# Designing a minibinder against a bacterial nucleotidyltransferase

The target is a bacterial nucleotidyltransferase, or possibly one domain of it.

Target sequence: MADRTDLKAALKIVEKYAELLKETMDVKGVYLFGSFVRGGFDEDSDIDVAVISDEFNGDIVDDTLKLMRIRRKVDNRIEPHPFLAKDFNENNPFVRELMSNNIKVA

Starting binder sequence: LRGVDLEELRQMTQEYAMDVLGLPSSKLQVEVERVSDNILKITFKIKDDNGNVIDSQSVYIMSERQYNRLRRMLRRHRERRSQ

Predicted structure:
Amino acid sequence: MADRTDLKAALKIVEKYAELLKETMDVKGVYLFGSFVRGGFDEDSDIDVAVISDEFNGDIVDDTLKLMRIRRKVDNRIEPHPFLAKDFNENNPFVRELMSNNIKVA
Amino acid sequence: LRGVDLEELRQMTQEYAMDVLGLPSSKLQVEVERVSDNILKITFKIKDDNGNVIDSQSVYIMSERQYNRLRRMLRRHRERRSQ
């Protein structure tokens, strides 16, 4: 229905998010994944974004809240997923799935 | 994770999230639920002026190690605010 146009719009949103993140932290990577990449999204779909940085402290609550604070300046549909660079590898089943179907934005 | 005081975790996480997100208690509701003996789900719900949930996100605590790290961070935050 509105898949290719919505994907292009989602990419612009995530690009803006990545720019703001880089102003506040050392970003090793930003990936768009999930329904916007696989297809099957709708108006209620989250924009799933993986953010990789060595500056995360490894507390999932704290790291996620910091990312949520910044996404509120961009688009609240962004669902951020923080990763320490050391944890962003193929040994993690979630990361393996993510790496099979994504768009690297930064 | 059987011995975790869910209401204490909720309250401490609420306090922290309000500060990090810059939101008053009327616009942020933190919920904690036990998914299983070894998994806790923490949901952050952001509300509008009418109390309607307009945004939410969840994270999962899946080990004692994750819980202990979180609890330590939350306790440090509370101590810093109470000095």

All structures and effects on binding were computed by structure prediction, and none was measured.

## Trial 1

Tyr16Ala, Leu23Met and Ile61Thr together were predicted to weaken binding greatly, so the starting design was kept. In the binder's first helix, Tyr16 had hydrogen-bonded to target Asp62 and lain against Asp62 and Leu65. The binder's Leu23 and Ile61 had only grazed the target. The variant could not be placed reliably, but alanine's small side chain probably left Leu65 less well covered.

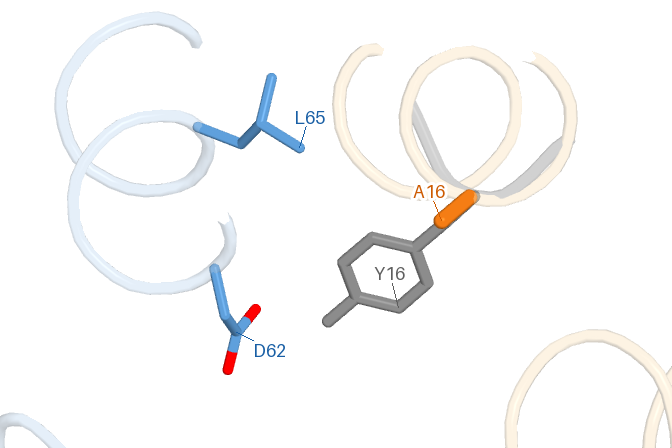
Tyr16Ala, overlaid on the earlier design's pose near target Asp62 and Leu65, with the old side chain gray, the new one orange and target residues blue. The close-ups each come from a single predicted structure, whose polar contacts are dashed; the discussion ignores those that don't recur across predictions.

## Trial 2

Predicted binding weakened with Val59Glu and Arg69Leu, and both were dropped. Val59, on the binder's third strand, had rested against target Ile60 and Thr64, while Arg69, on its second helix, met target Gly58 and Asp59. No dependable complex emerged. The pair may have put a charge against a largely nonpolar patch while removing a helpful one beside an aspartate.

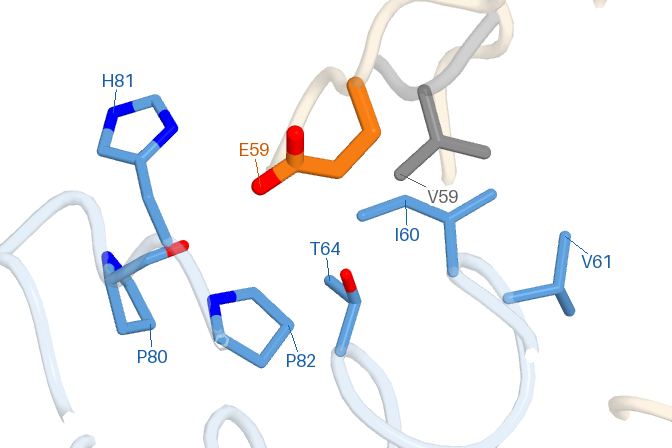
Val59Glu with target Ile60, Val61, Thr64 and Pro80 to Pro82.

## Trial 3

Tyr16Leu, Gln57Glu and Ser58Thr were predicted to strengthen binding greatly, and this variant became the best design so far. Binder Leu16 still lay against target Asp62 and Leu65, so the tyrosine's hydrogen bond was dispensable here.

On the third strand, Glu57 kept the glutamine's contacts with target Thr64 and Met68 and formed a salt bridge with Arg71. It gave up a hydrogen bond to the backbone of target Pro80 and brought its charge near the similarly charged Glu79, which binder Thr58 just brushed. The salt bridge was a plausible source of the gain, though no replacement was tested alone.

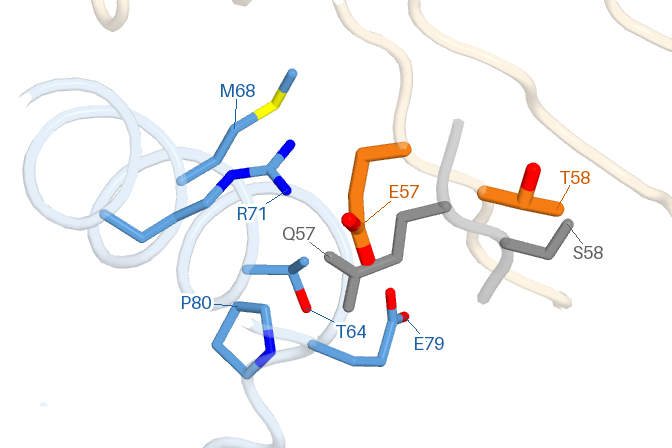
Gln57Glu and Ser58Thr with target Thr64, Met68, Arg71, Glu79 and Pro80.

## Trial 4

Combining Leu16Asp, Ser56Gly and Glu57Asp sharply weakened predicted binding, and none was retained. With the binder's position uncertain, only the earlier contacts offered clues. Aspartate at 16 would bring a negative charge to target Asp62 and the hydrophobic Leu65. Glycine could loosen the strand where binder Ser56 had made a backbone hydrogen bond to target Arg71, and the shorter Asp57 might struggle to reach that same arginine.

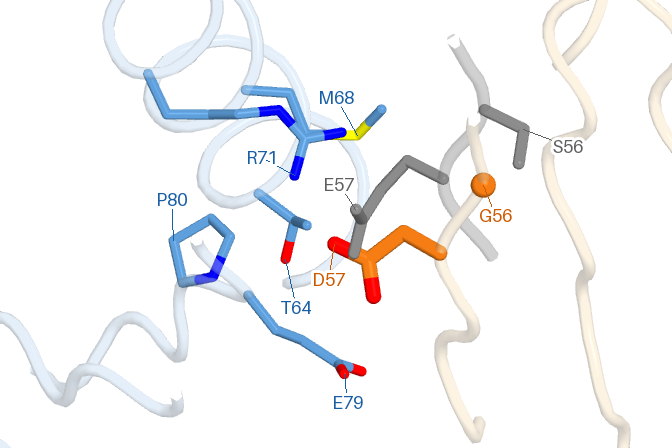
Glu57Asp and Ser56Gly with target Thr64, Met68, Arg71, Glu79 and Pro80.

## Trial 5

Lys27Leu and Arg65Glu were predicted to strengthen binding, and both entered the best design so far. These binder positions, in a loop and the second helix respectively, made no persistent contact with the target before or after. The contacts therefore did not explain the gain. An effect on the binder's own fold or overall charge was possible.

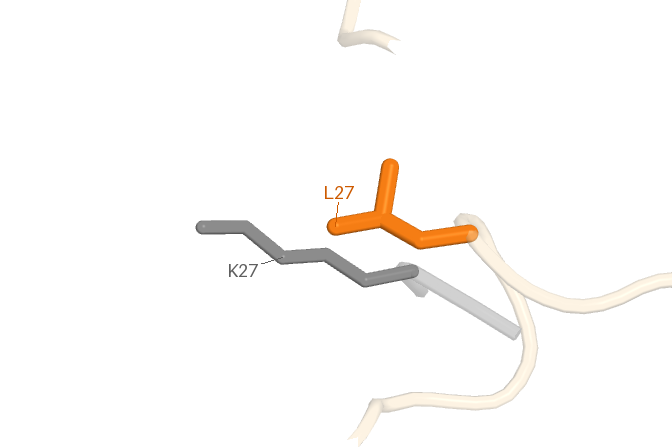
Lys27Leu, with no target residue near enough to be drawn.

## Trial 6

A large loss of predicted binding followed Ile54Trp and Leu70Met, which were discarded. Binder Ile54 had only skimmed target Asn76. Leu70, on the second helix, had sat against target Asp59 and Val61, with a backbone hydrogen bond to Asp59. The variant had no trustworthy placement. Tryptophan may have been too bulky, or flexible methionine may have fitted less snugly than branched leucine.

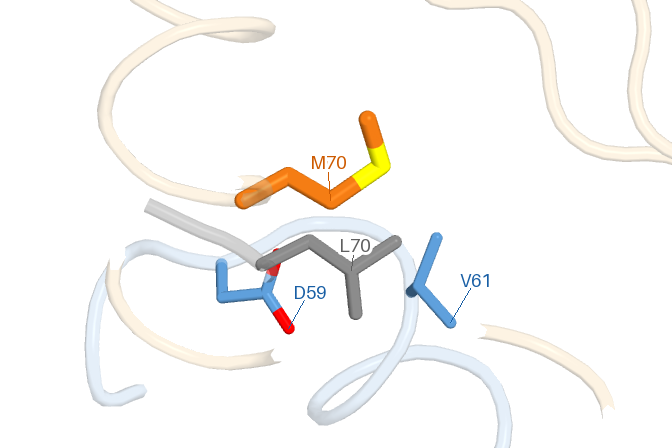
Leu70Met beside target Asp59 and Val61.

## Trial 7

With Ala17Gly, Ser25Ala and Ser82Ala, binding was predicted to weaken greatly, and the best design so far stood. Binder Ala17 had rested on target Leu65, which glycine hardly reached, while positions 25 and 82 had no lasting target contact in either form. Glycine removes a methyl group and tends to destabilize helices, but this small change in contacts did not clearly account for so large a loss.

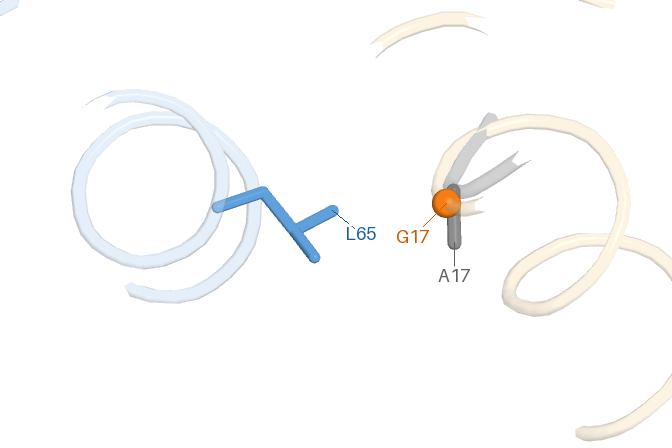
Ala17Gly beside target Leu65.

## Trial 8

Val59Arg and Met73Arg were predicted to weaken binding substantially and were not kept. Binder Arg59 gained a salt bridge with target Glu79 and hydrogen bonds to Thr64 and the Pro80 backbone, but lost valine's contact with Val61. On the second helix, Arg73 stayed against target Asp62, as methionine had, and added a salt bridge to it.

Elsewhere, binder Asp55 lost its salt bridge with target Arg72, and binder Glu57 left target Thr64. New polar contacts may not repay the cost of stripping water from charged groups and disturbing neighbours.

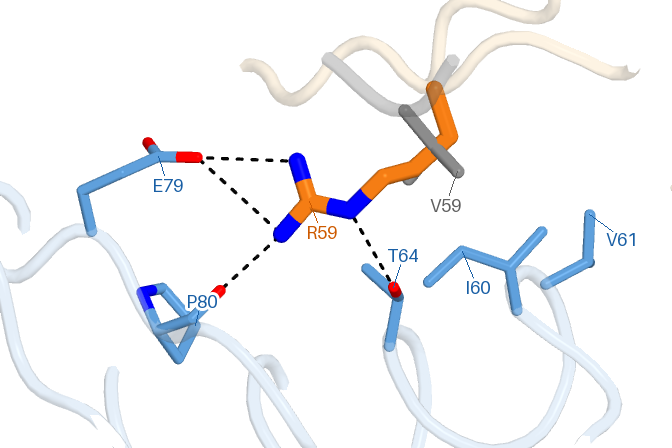
Val59Arg with target Ile60, Val61, Thr64, Glu79 and Pro80.

## Trial 9

Predicted binding fell steeply with Val20Ser and Asp55Lys, so both were set aside. In the first helix, Val20 had covered target Leu65 and Lys66, whereas serine touched only Leu65. On the third strand, Asp55 had formed salt bridges with target Arg71 and Arg72. Lysine found target Asp46 instead, but placed its positive charge beside Arg71. Both charge repulsion and reduced hydrophobic coverage could have contributed.

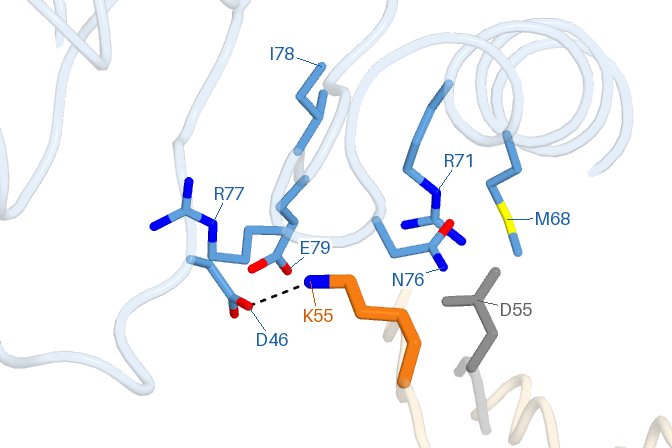
Asp55Lys among target residues including Asp46, Arg71 and Asn76.

## Trial 10

Ile46Tyr, Glu57Leu and Met73Asn were predicted to weaken binding greatly, leaving the best design so far unchanged. On the binder's second strand, Tyr46 met target Met68 and Arg72, as isoleucine had. Leu57 lay against target Thr64, Met68 and Pro80 but could not form the salt bridge with Arg71. Asn73 made hydrogen bonds to target Asp59 and Asp62.

Meanwhile, binder Leu16 lost contact with target Leu65, and binder Leu21 with target Met68. These hydrophobic losses and the missing salt bridge probably outweighed the new contacts.

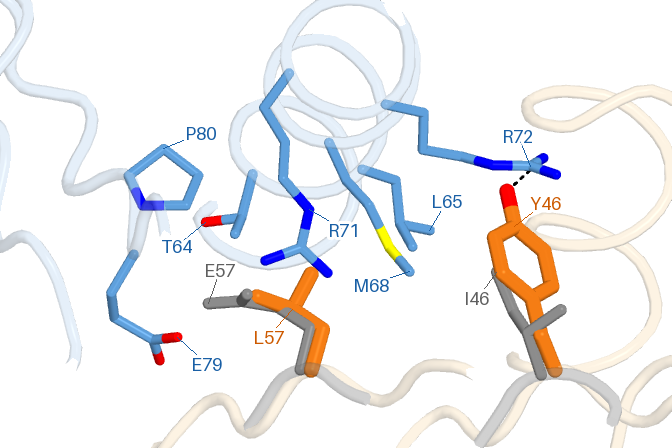
Glu57Leu and Ile46Tyr with target residues including Thr64, Met68, Arg71, Arg72 and Pro80.

## Trial 11

The pair Ile46Leu and Arg69Tyr brought a large drop in predicted binding and was rejected. Binder Ile46 had nestled against target Met68 and Arg72, and binder Arg69 had hydrogen-bonded to the backbone of target Gly58 while lying beside Asp59. The new arrangement was too uncertain to interpret. Leucine generally suits strands less well than isoleucine, and tyrosine, like leucine in trial 2, removed the positive charge at 69.

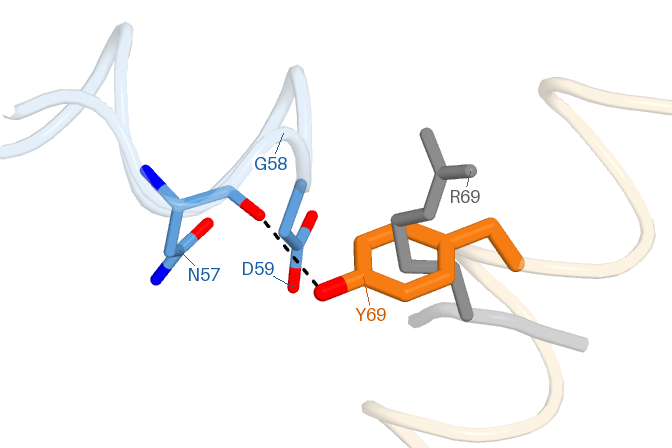
Arg69Tyr beside target Asn57, Gly58 and Asp59.

## Trial 12

Glu57Asn and Leu70His were predicted to weaken binding, and neither was carried forward. Binder Asn57 hydrogen-bonded to target Arg71 and Glu79 and still touched Met68, but lost the salt bridge and the contact with Thr64. His70 remained against target Asp59 and Val61, with a hydrogen bond to Asp59. Relieving the repulsion with Glu79 was apparently not enough to offset a shorter, neutral residue at 57, a more polar one at 70, or both.

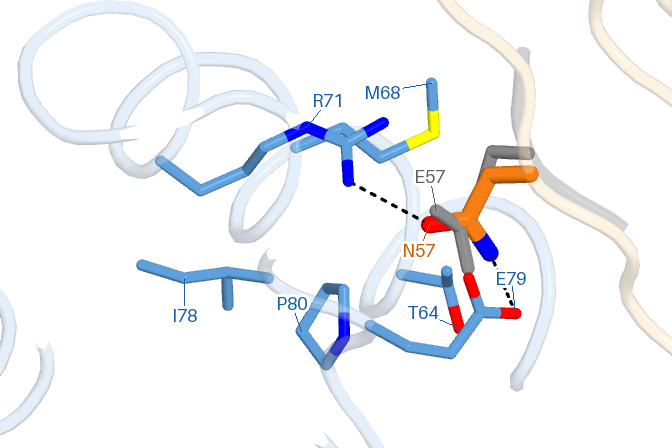
Glu57Asn with target residues including Thr64, Met68, Arg71 and Glu79.

## Trial 13

Val20Tyr with Glu57Tyr greatly weakened predicted binding, so the best design so far was retained. The model could not settle on a complex. Large rings may have crowded the places where binder Val20 had met target Leu65 and Lys66 and where binder Glu57 had met Thr64 and Met68. Tyrosine also lacked the charge to pair with target Arg71.

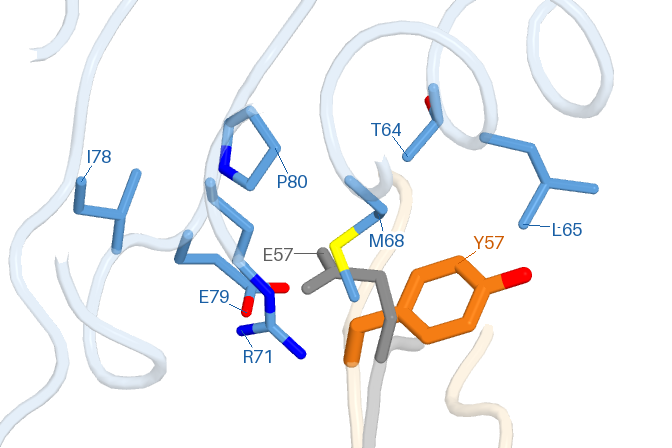
Glu57Tyr with target residues including Thr64, Met68, Arg71 and Glu79.

## Trial 14

Binding was predicted to be far weaker with Asp55Tyr and Glu57Tyr, and these were dropped too. No reliable binding position was found. The replacements removed the third strand's negative charges facing target Arg71 and Arg72, a likely cause, although the added bulk could also have mattered.

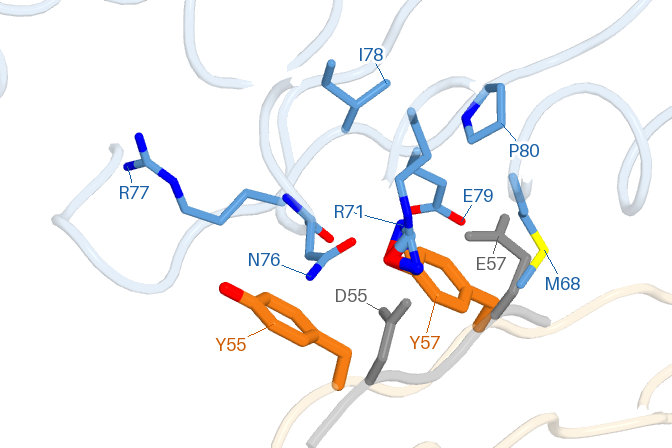
Glu57Tyr and Asp55Tyr with target residues including Met68, Arg71, Asn76 and Glu79.

## Trial 15

Thr13Leu and Asn38Ser were predicted to strengthen binding and gave a new best design so far. Binder position 13 only grazed target Val61 before and after, and loop position 38 had no regular target contact. Elsewhere, binder Phe44 came to rest on target Val61 and binder Asp55 lay against target Arg72, while binder Ala17 eased away from target Leu65. Leucine favors helices more than threonine does and may have steadied the first helix, but the contacts gave no clear explanation.

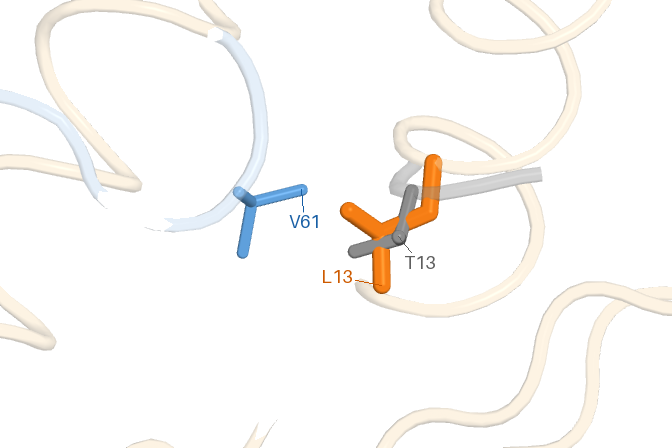
Thr13Leu beside target Val61.

## Trial 16

Arg2Lys, Ala17Gly and Met62Glu left predicted binding essentially unchanged and were not adopted. Binder loop positions 2 and 62 made no sustained target contact. Ala17 by now only brushed target Leu65, and glycine did the same. Compared with trial 7, this suggested that the cost of Ala17Gly, if any, depended on the surrounding sequence.

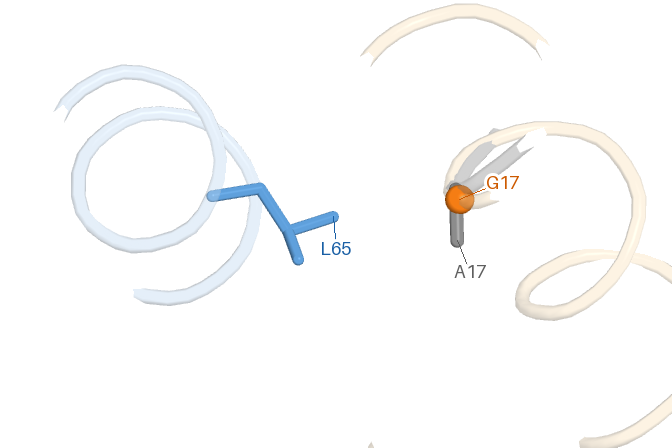
Ala17Gly next to target Leu65.

## What this target wants from a binder

The best design overall came from trial 15. It carried Thr13Leu, Tyr16Leu, Lys27Leu, Asn38Ser, Gln57Glu, Ser58Thr and Arg65Glu, had a confidently modelled interface, and was predicted to bind far more strongly than the start.

Final binder sequence: LRGVDLEELRQMLQELAMDVLGLPSSLLQVEVERVSDSILKITFKIKDDNGNVIDSETVYIMSEEQYNRLRRMLRRHRERRSQ

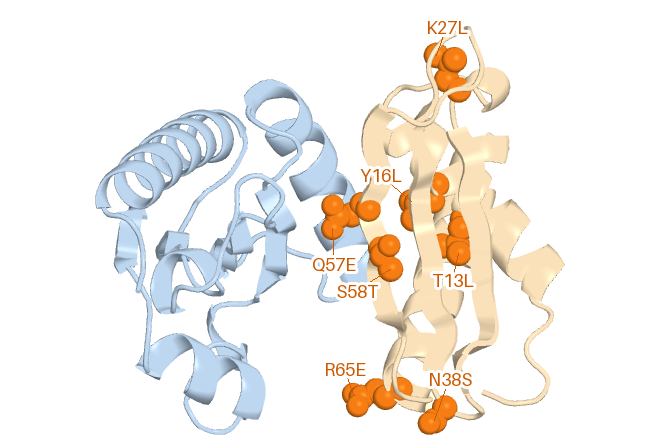
The final complex, with the target pale blue, the binder pale orange and the side chains that differ from the start as orange spheres.

Every trial combined replacements, so preferences at single positions remain inferences. The predictions favor hydrophobic cover for the target's helical face at Ile60, Val61, Thr64, Leu65 and Met68. Binder Leu16, Val20, Leu21 and Phe44 gathered around Leu65, Ile46 met Met68, and Val59 and Leu70 covered Val61, with Val59 also reaching Ile60 and Thr64.

Beside this patch, they favor acidic binder residues facing target Arg71 and Arg72. Asp55 paired with both, and Glu57 reached Arg71 while lying along Thr64 and Met68. Between them, Ser56 held Arg71 through a backbone hydrogen bond. At the acidic end of the site, they favor keeping binder Arg69 by target Gly58 and Asp59, and binder Met73 against target Asp62.

The predictions argue against charges at binder positions 16 and 59, a small polar or bulky aromatic residue at 20, loss of the acid at 55, and shorter or uncharged substitutes for Glu57. Extra hydrogen bonds and salt bridges are best avoided when they come at the expense of the hydrophobic contacts or the pairing with the target's arginines.